# Reading a nanobody interface, one variant at a time

The target is a KEOPS complex subunit from unclassified Candidatus Bathyarchaeota.

Target sequence: MEMEAEILLKYANRREAEAVARAVSPDNVKVPCGLSVETKASGSKVFTTISYSGERVGTFISTIDDLLSCISVAERTFSAIKRSI

Starting nanobody, numbered sequentially along the chain: QVQLVESGGGLVQAGGSLRLSCAASGFTFDTSVIAWFRRAPGKEREFVAAIRIEYDVTYYTDSVKGRFTISRDHAKNTVSLQMNSLRPEDTAVYYCARTTDSRYIDRPSGYDYWGQGTRVTVSA

Co-folded model of the target and the binder:
């Protein structure tokens, strides 16, 4: 089974977009075998493409859920720092 | 009451384009996964594309990636499937379906409500 997922994230500014992009970069996320992840920040947007080639679509879906959790943590961390200033 | 209404099907020549729409009502749109499945004559329903509404995460089976684009419109509670570079193999009845459980996006049994379907015919 081969599938692709695309995540488009839009932020208020480039600084936030870059912070989120680093949090979900392939260098900072362990990627199961059969998956590839590419993340790019462009201006205030983050584009992540996840490709899967394998027998277990459940692995692909759970990895997407893990990435979304990481994104949520990064977003809350950024917002908490901004409010404390 | 839950309602999913597909539209936009029709007859088109190979290489052409169609845009399908799925109008949703009667459930919380933002927490839903909306998917398109298709059933070709003599075949079982197969997964085409899905979108997690809250996160704007899109999923595609390999045979349609780069040709089909799924999108959402929060204001109209509508999910669309833009189908480009159509092939005769894309001929099927296309169904819109909804779930709140993202664990089984690719499986028809994971969806709790289904539209009636819209027919797409791609001639050679």
């Amino acid at each position: 089974m081969e599938m692709e997922a695309e995540i488009l994230l839009k932020y208020a500014n480039r600084r936030e977009a870059e912070a989120v992009a680093r949090a979900v970069s392939p260098d900072n996320v362990k990627v199961p075998c059969g998956l590839s992840v590419e993340t790019k920040a462009s201006g205030s947007k983050v584009f992540t493409t996840i490709s899967y080639s394998g027998e277990r679509v459940g692995t692909f879906i759970s990895t997407i859920d893990d990435l979304l959790s990481c994104i949520s943590v990064a977003e809350r961390t950024f917002s908490a720092i901004k409010r404390s200033i | 009451q839950v309602q999913l209404v597909e539209s936009g099907g029709g007859l088109v020549q190979a290489g052409g384009s169609l845009r399908l729409s799925c109008a949703a009502s009667g459930f919380t749109f933002d927490t839903s996964v909306i998917a398109w499945f298709r059933r070709a004559p003599g075949k079982e329903r197969e997964f085409v594309a899905a979108i997690r509404i809250e996160y704007d995460v899109t999923y595609y089976t390999d045979s349609v990636k780069g040709r089909f684009t799924i999108s959402r419109d929060h204001a109209k509670n509508t999910v669309s499937l833009q189908m480009n570079s159509l092939r005769p193999e894309d001929t099927a009845v296309y169904y819109c379906a909804r779930t709140t459980d993202s664990r089984y996006i690719d499986r028809p049994s994971g969806y709790d409500y289904w539209g009636q379907g819209t027919r797409v015919t791609v001639s050679a």

Every structure and change in binding described here is a computational prediction, with nothing measured at the bench.

## D56E

Q: Asp56, in the binder's CDR2, only grazes target Glu6, Ile7 and Leu8. True or false: D56E weakens predicted binding.

A: False; it barely shifts. Glutamate grazes the same residues, apparently gaining nothing from its extra length. The starting design remains the template, the design on which each variant is built.

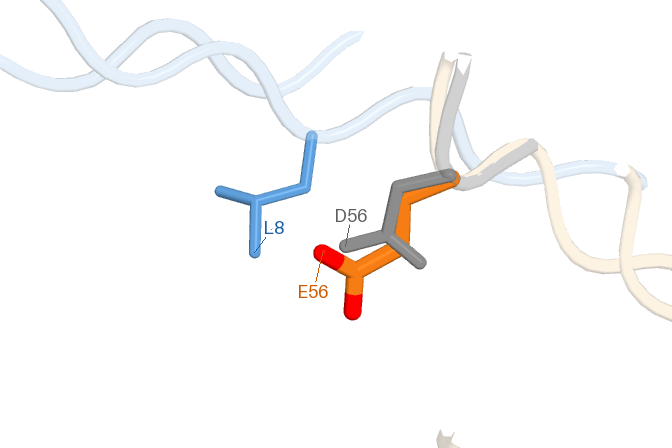
D56E beside target Leu8, with the old side chain gray, the new one orange and the target blue. The close-ups each come from a single predicted structure, whose polar contacts are dashed; the discussion ignores those that don't recur across predictions.

## R52I

Q: CDR2's Arg52 forms a salt bridge with Asp65 on a target helix. Is predicted binding increased, decreased or unchanged by R52I?

A: Decreased, and the variant cannot be placed reliably on the target. Isoleucine is short and uncharged, so losing the salt bridge is the likely cause.

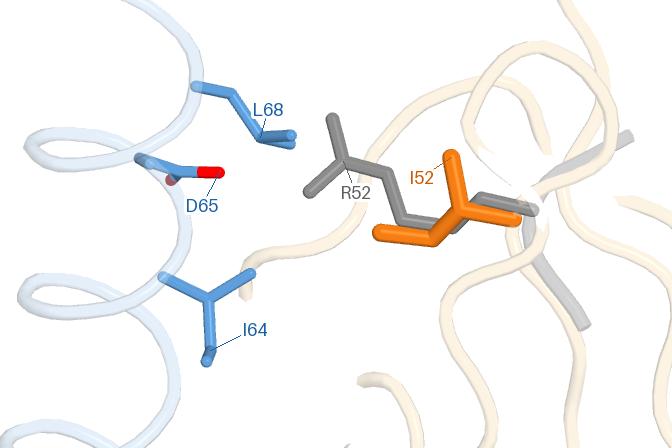
R52I with target Ile64, Asp65 and Leu68.

## I105F/D106K

Q: In CDR3, Ile105 brushes target Ile61, and Asp106 rests against target Val57. Claim: I105F/D106K is predicted to bind better than the template. Agree or disagree?

A: Disagree; it is predicted to bind worse, with no dependable binding geometry. The bulkier ring, the reversed charge or both could be responsible.

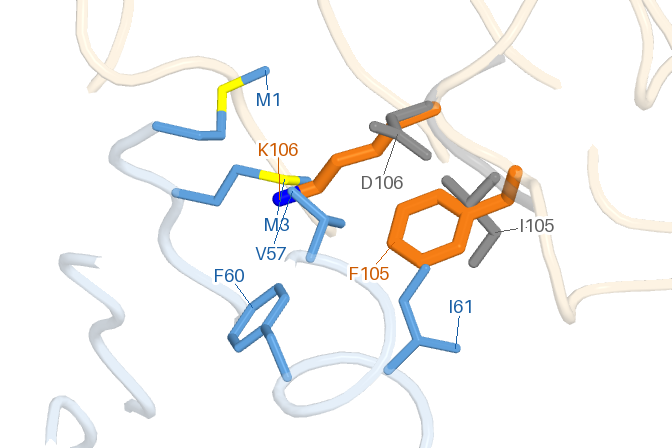
I105F/D106K laid onto the template's pose, near target Met3, Val57 and Ile61.

## R52Y

Q: Assume R52Y replaces the binder arginine that pairs with target Asp65. Is binding predicted to drop?

A: Yes, and the pose becomes uncertain. Tyrosine can donate a hydrogen bond but has no positive charge, which Asp65 probably needs in a partner.

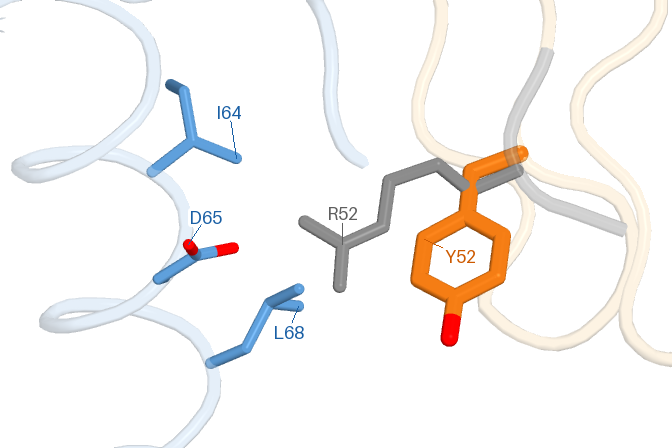
R52Y with target Ile64, Asp65 and Leu68.

## R103N

Q: CDR3's Arg103 makes only glancing contact with target Ile61. Does the R103N variant hold the target more tightly?

A: Seemingly not; its predicted grip stays similar. Asparagine touches Ile61 just as lightly, suggesting that this side chain contributes little. The template keeps Arg103.

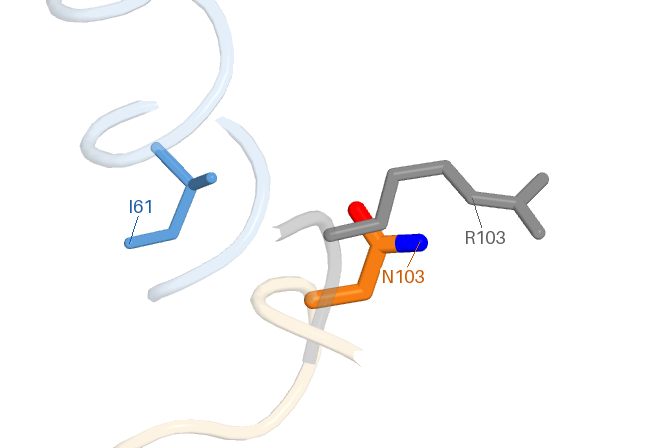
R103N near target Ile61.

## T58R

Q: CDR2's Thr58 pairs backbone to backbone with Glu6 on a target strand, and also hydrogen-bonds to that backbone through its side chain. What does T58R do to the interaction?

A: It tightens the predicted interaction, and the variant becomes the template. Arg58 keeps the backbone pairing but loses the side-chain bond, while binder Tyr60 settles against Glu6. No salt bridge with Glu6 appears, and the contacts do not clearly explain the gain.

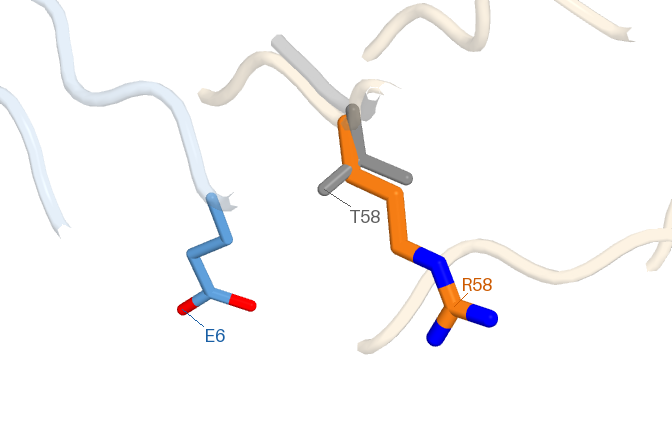
T58R beside target Glu6.

## Y55F/D106L

Q: CDR2's Tyr55 lies against target Leu68, and CDR3's Asp106 against target Val57. True or false: Y55F/D106L weakens predicted binding.

A: False; predicted binding strengthens, and both mutations enter the template. Phe55 still meets Leu68, Leu106 reaches target Met1, Met3 and Val57, and binder Tyr59 leaves Met3. Leucine plausibly suits this greasy patch better than a carboxylate, though this variant cannot separate the two mutations.

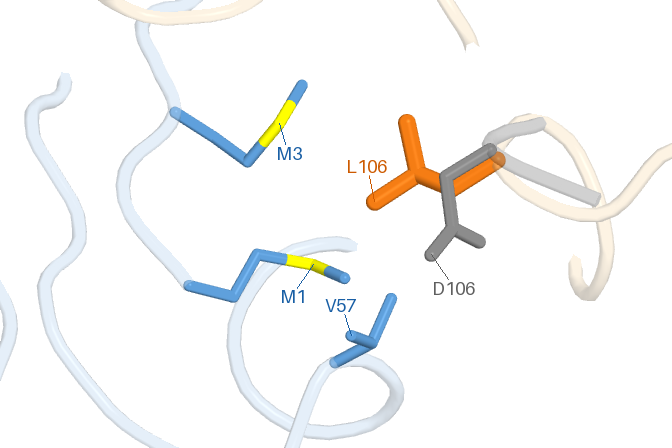
D106L with target Met1, Met3 and Val57.

## F55Y/V57T

Q: Binder Phe55 touches target Leu68, and the binder's own Val57, in CDR2, touches target Ile7 and Leu68. Is predicted binding increased, decreased or unchanged by F55Y/V57T?

A: Increased, making this the new template. Tyr55 now contacts target Leu9, Leu68, Ile71 and Glu75, and hydrogen-bonds to Glu75. Thr57 keeps only Ile7. Binder Arg52 gains Leu68, binder Asp56 packs and pairs backbones with target Leu8, and binder Tyr60 leaves target Glu6. Tyr55 lacked this reach in the starting design, so threonine may let the loop seat differently.

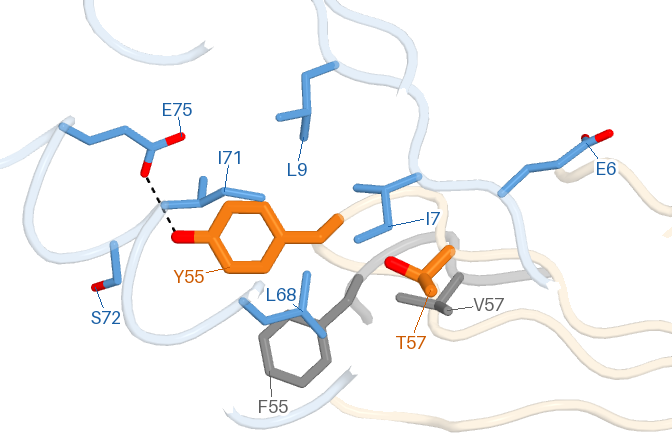
F55Y/V57T with target Ile7, Leu9, Leu68, Ile71 and Glu75.

## V33I/L106D

Q: CDR1's Val33 has no consistent target contact, while CDR3's Leu106 covers target Met3 and Val57. Claim: V33I/L106D is predicted to bind better than the template. Agree or disagree?

A: Disagree; it is predicted to bind far worse, and no trustworthy pose emerges. Returning a charge to a hydrophobic patch is a plausible cause, although this pair alone cannot establish that.

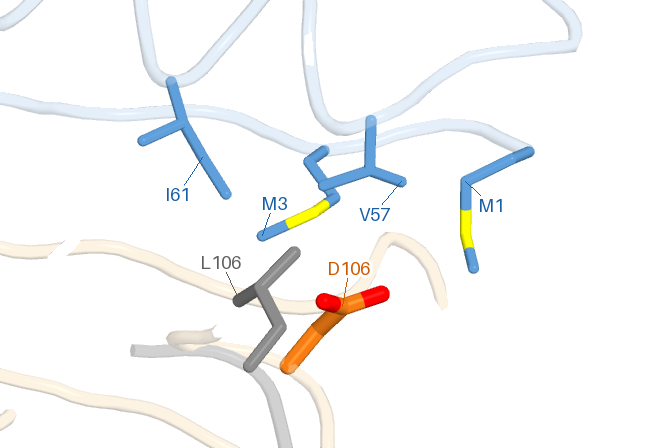
L106D with target Met1, Met3, Val57 and Ile61.

## R58K/R103Y

Q: In the template, Arg58 pairs with the backbone of target Glu6 and leans on target Leu8, while Arg103 skims target Ile61. Assume R58K/R103Y is introduced. Is binding predicted to drop?

A: Yes, steeply, leaving the binder's placement in doubt. Lysine keeps the charge, so the loss may reflect its different shape, the new ring in CDR3, or both.

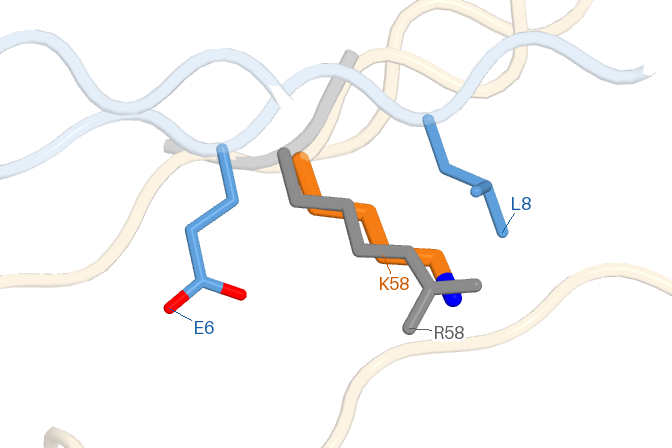
R58K with target Glu6 and Leu8.

## G110A

Q: CDR3's Gly110 makes no lasting contact with the target. Does the G110A variant hold on more tightly?

A: Seemingly not; its predicted grip loosens greatly. Ala110 makes no lasting contact either, yet binder Tyr55 loses target Leu9, Ile71 and its hydrogen bond to Glu75, while binder Ile105 gains target Ile61. Glycine may permit a CDR3 shape that positions the whole binder.

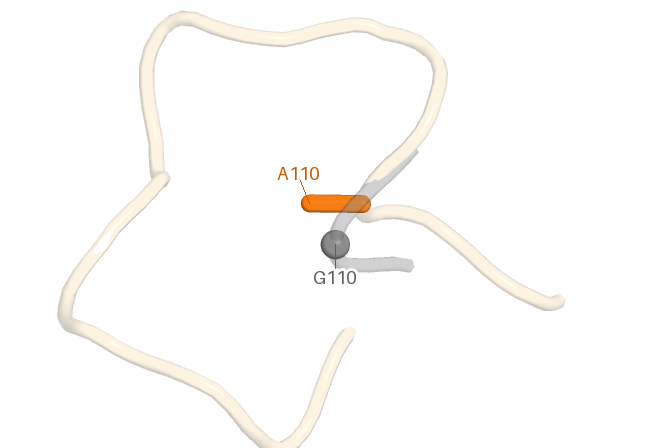
G110A, with no target residue close enough to draw.

## T57I

Q: Binder Thr57 sits against target Ile7. What does T57I do to the interaction?

A: It loosens the predicted interaction sharply. Ile57 touches Ile7 and target Leu68, and binder Ile105 gains target Ile61. However, binder Arg52 loses Leu68, and binder Tyr55 loses target Leu9 and Ile71. As with valine here, contact with Leu68 seems to keep the neighbors from seating fully.

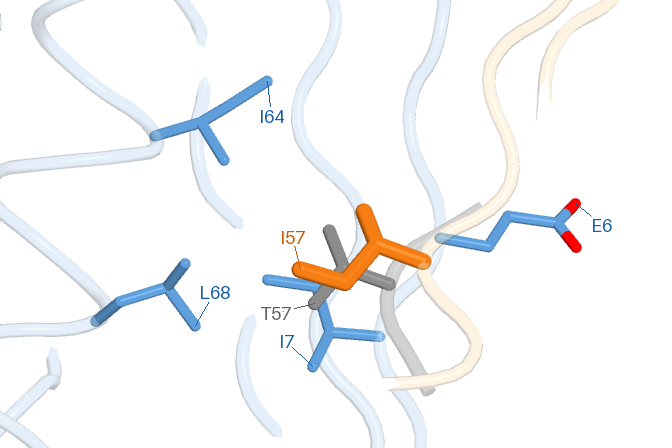
T57I with target Glu6, Ile7, Ile64 and Leu68.

## Y59W

Q: CDR2's Tyr59 nestles among target Ala5, Phe60, Ile61 and Ile64, between strand and helix. True or false: Y59W weakens predicted binding.

A: True, by a large margin, and the complex has no reliable arrangement. Tryptophan's fused rings may be too bulky for this groove, and it also lacks tyrosine's hydroxyl.

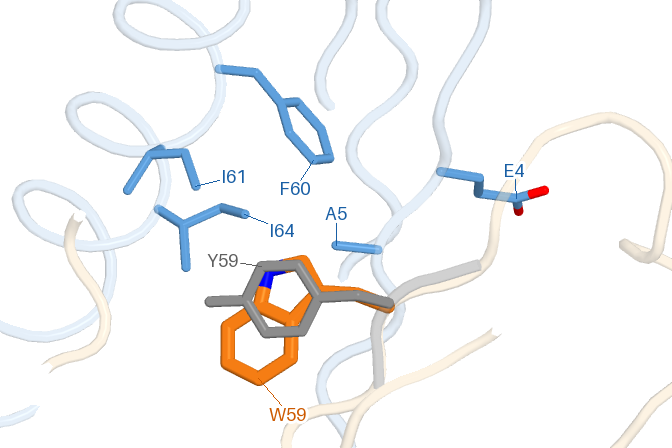
Y59W with target Ala5, Phe60, Ile61 and Ile64.

## R52V

Q: Binder Arg52 now both bridges to target Asp65 and lies along target Leu68. Is predicted binding increased, decreased or unchanged by R52V?

A: Greatly decreased, with no clear pose. Valine, isoleucine and tyrosine differ in size but all lack the charge, which again points to the salt bridge.

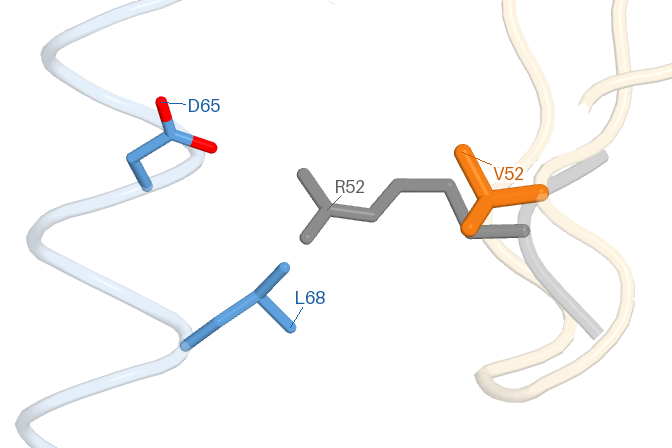
R52V with target Asp65 and Leu68.

## V33I

Q: Binder Val33 has no regular partner on the target. Claim: V33I alone is predicted to bind better than the template. Agree or disagree?

A: Agree; predicted binding improves, and Ile33 joins the template. It has no regular partner either, so contacts do not explain the gain. Since this variant differs from V33I/L106D only at position 106, that earlier loss can be traced to L106D.

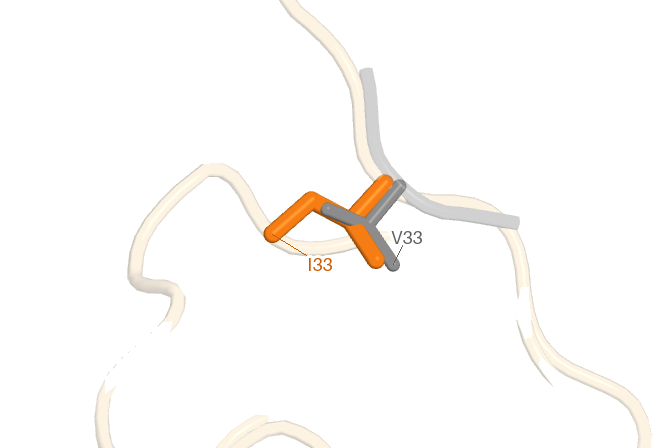
V33I, with no target residue near enough to show.

## R58W/Y59K

Q: Binder Arg58 engages target Glu6 and Leu8, while binder Tyr59 contacts target Ala5, Phe60 and Ile64. Assume R58W/Y59K is introduced. Is binding predicted to drop?

A: Yes, heavily, and the pose is too uncertain to read contacts from. Burying lysine in a hydrophobic groove is probably costly, but tryptophan may share the blame.

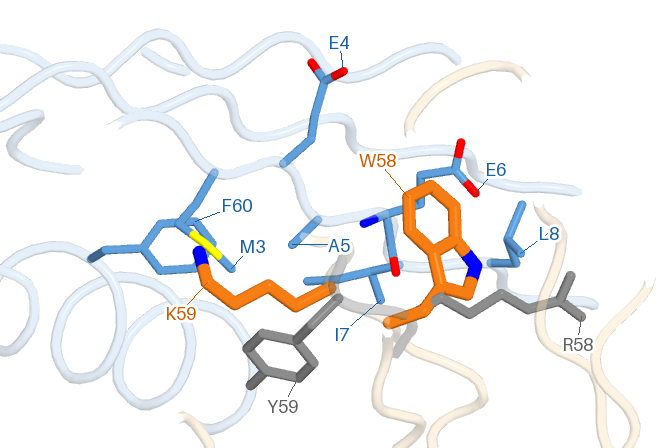
R58W/Y59K laid onto the template's pose, near target Ala5, Glu6, Leu8 and Phe60.

## T57S

Q: Binder Thr57 rests on Ile7 of the target strand. Does the T57S variant hold the target more tightly?

A: Seemingly not; its predicted grip is far looser, with no settled placement. Serine keeps the hydroxyl but drops the methyl group. Together with the valine and isoleucine results, this suggests a preference for a small side chain that is both branched and polar.

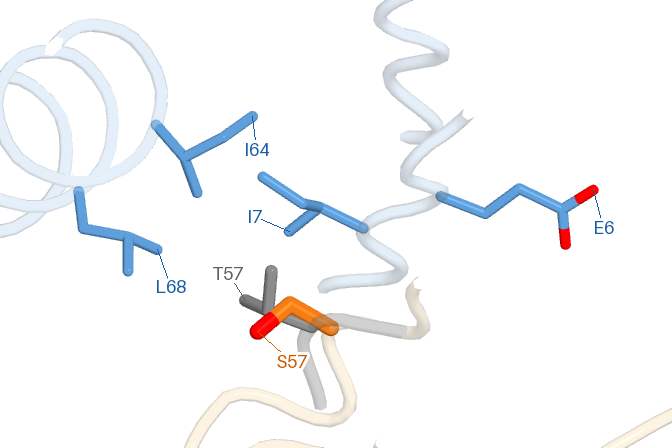
T57S with target Glu6, Ile7, Ile64 and Leu68.

## Y59F

Q: Binder Tyr59 lies among target Ala5, Phe60 and Ile64. What does Y59F do to the interaction?

A: It greatly loosens the predicted interaction, and no convincing pose remains. Only the hydroxyl is removed, so it seems to matter, consistent with the tryptophan result. Tyr59 shows no hydrogen bond to the target, however, so the reason stays unclear.

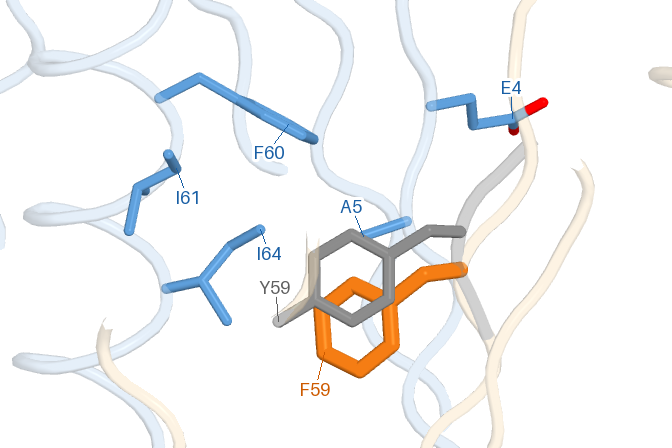
Y59F with target Ala5, Phe60, Ile61 and Ile64.

## D56N/R58K

Q: Binder Asp56 and Arg58 pair backbones with target Leu8 and Glu6 respectively, and both press against Leu8. True or false: D56N/R58K weakens predicted binding.

A: True, so the template stands. Asn56 hydrogen-bonds to the Leu8 backbone and Lys58 keeps the Glu6 pairing, but neither presses against Leu8, and binder Tyr59 loses target Ala5. Looser packing along the strand may explain the drop, and either mutation could cause it.

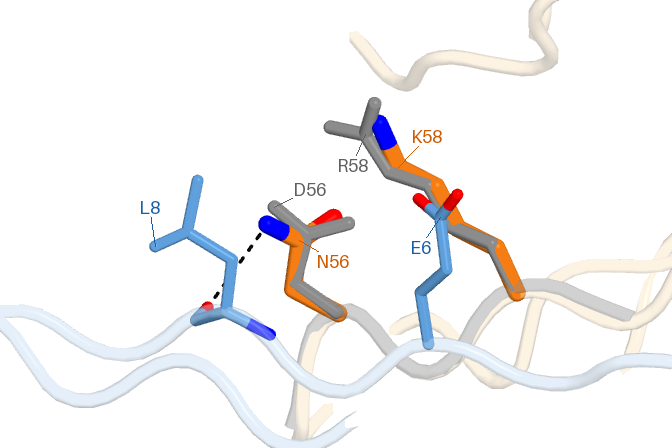
D56N/R58K with target Glu6 and Leu8.

## What this target wants from a binder

The best design carries V33I/V57T/T58R/D106L. It is predicted to bind far better than the starting nanobody, and its interface is modelled with confidence.

Final sequence: QVQLVESGGGLVQAGGSLRLSCAASGFTFDTSIIAWFRRAPGKEREFVAAIRIEYDTRYYTDSVKGRFTISRDHAKNTVSLQMNSLRPEDTAVYYCARTTDSRYILRPSGYDYWGQGTRVTVSA

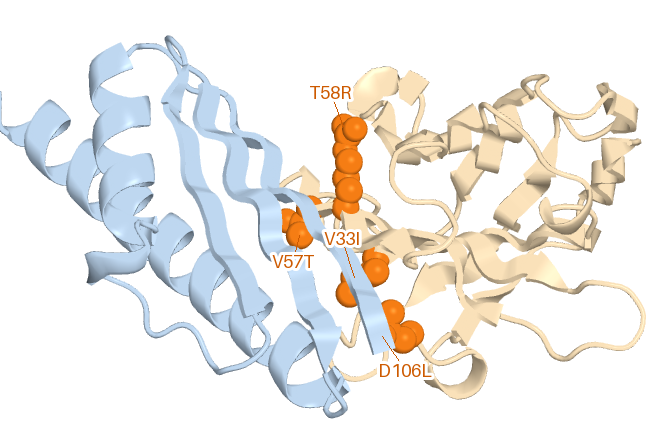
The final complex, with the target pale blue, the binder pale orange and side chains that differ from the start as orange spheres.

The predictions favor a binder that runs alongside the target's strand, with binder Asp56, Arg58 and Tyr60 pairing backbones with target Leu8, Glu6 and Glu4. Side chains matter here too: arginine is preferred to threonine at binder position 58, and threonine to isoleucine or serine at 57. From the framework, Lys65 adds a salt bridge to target Glu4.

Against the target's helical surface, they favor binder Arg52 for its salt bridge to Asp65, which also takes a hydrogen bond from binder Ser102. Binder Tyr55 combines hydrophobic packing with a hydrogen bond to target Glu75, and tyrosine is the preferred occupant of the groove at binder position 59. The patch formed by target Met3 and Val57 suits nonpolar side chains, with binder Leu106 covering both and binder Phe47 touching Met3.

Away from direct contact, the predictions favor Ile33 and Gly110 in the binder. They argue against removing the charge at 52, placing a charge at 106, or assuming that a conservative swap is harmless: T57S, Y59F and G110A each change one small group, and each brings a large predicted loss.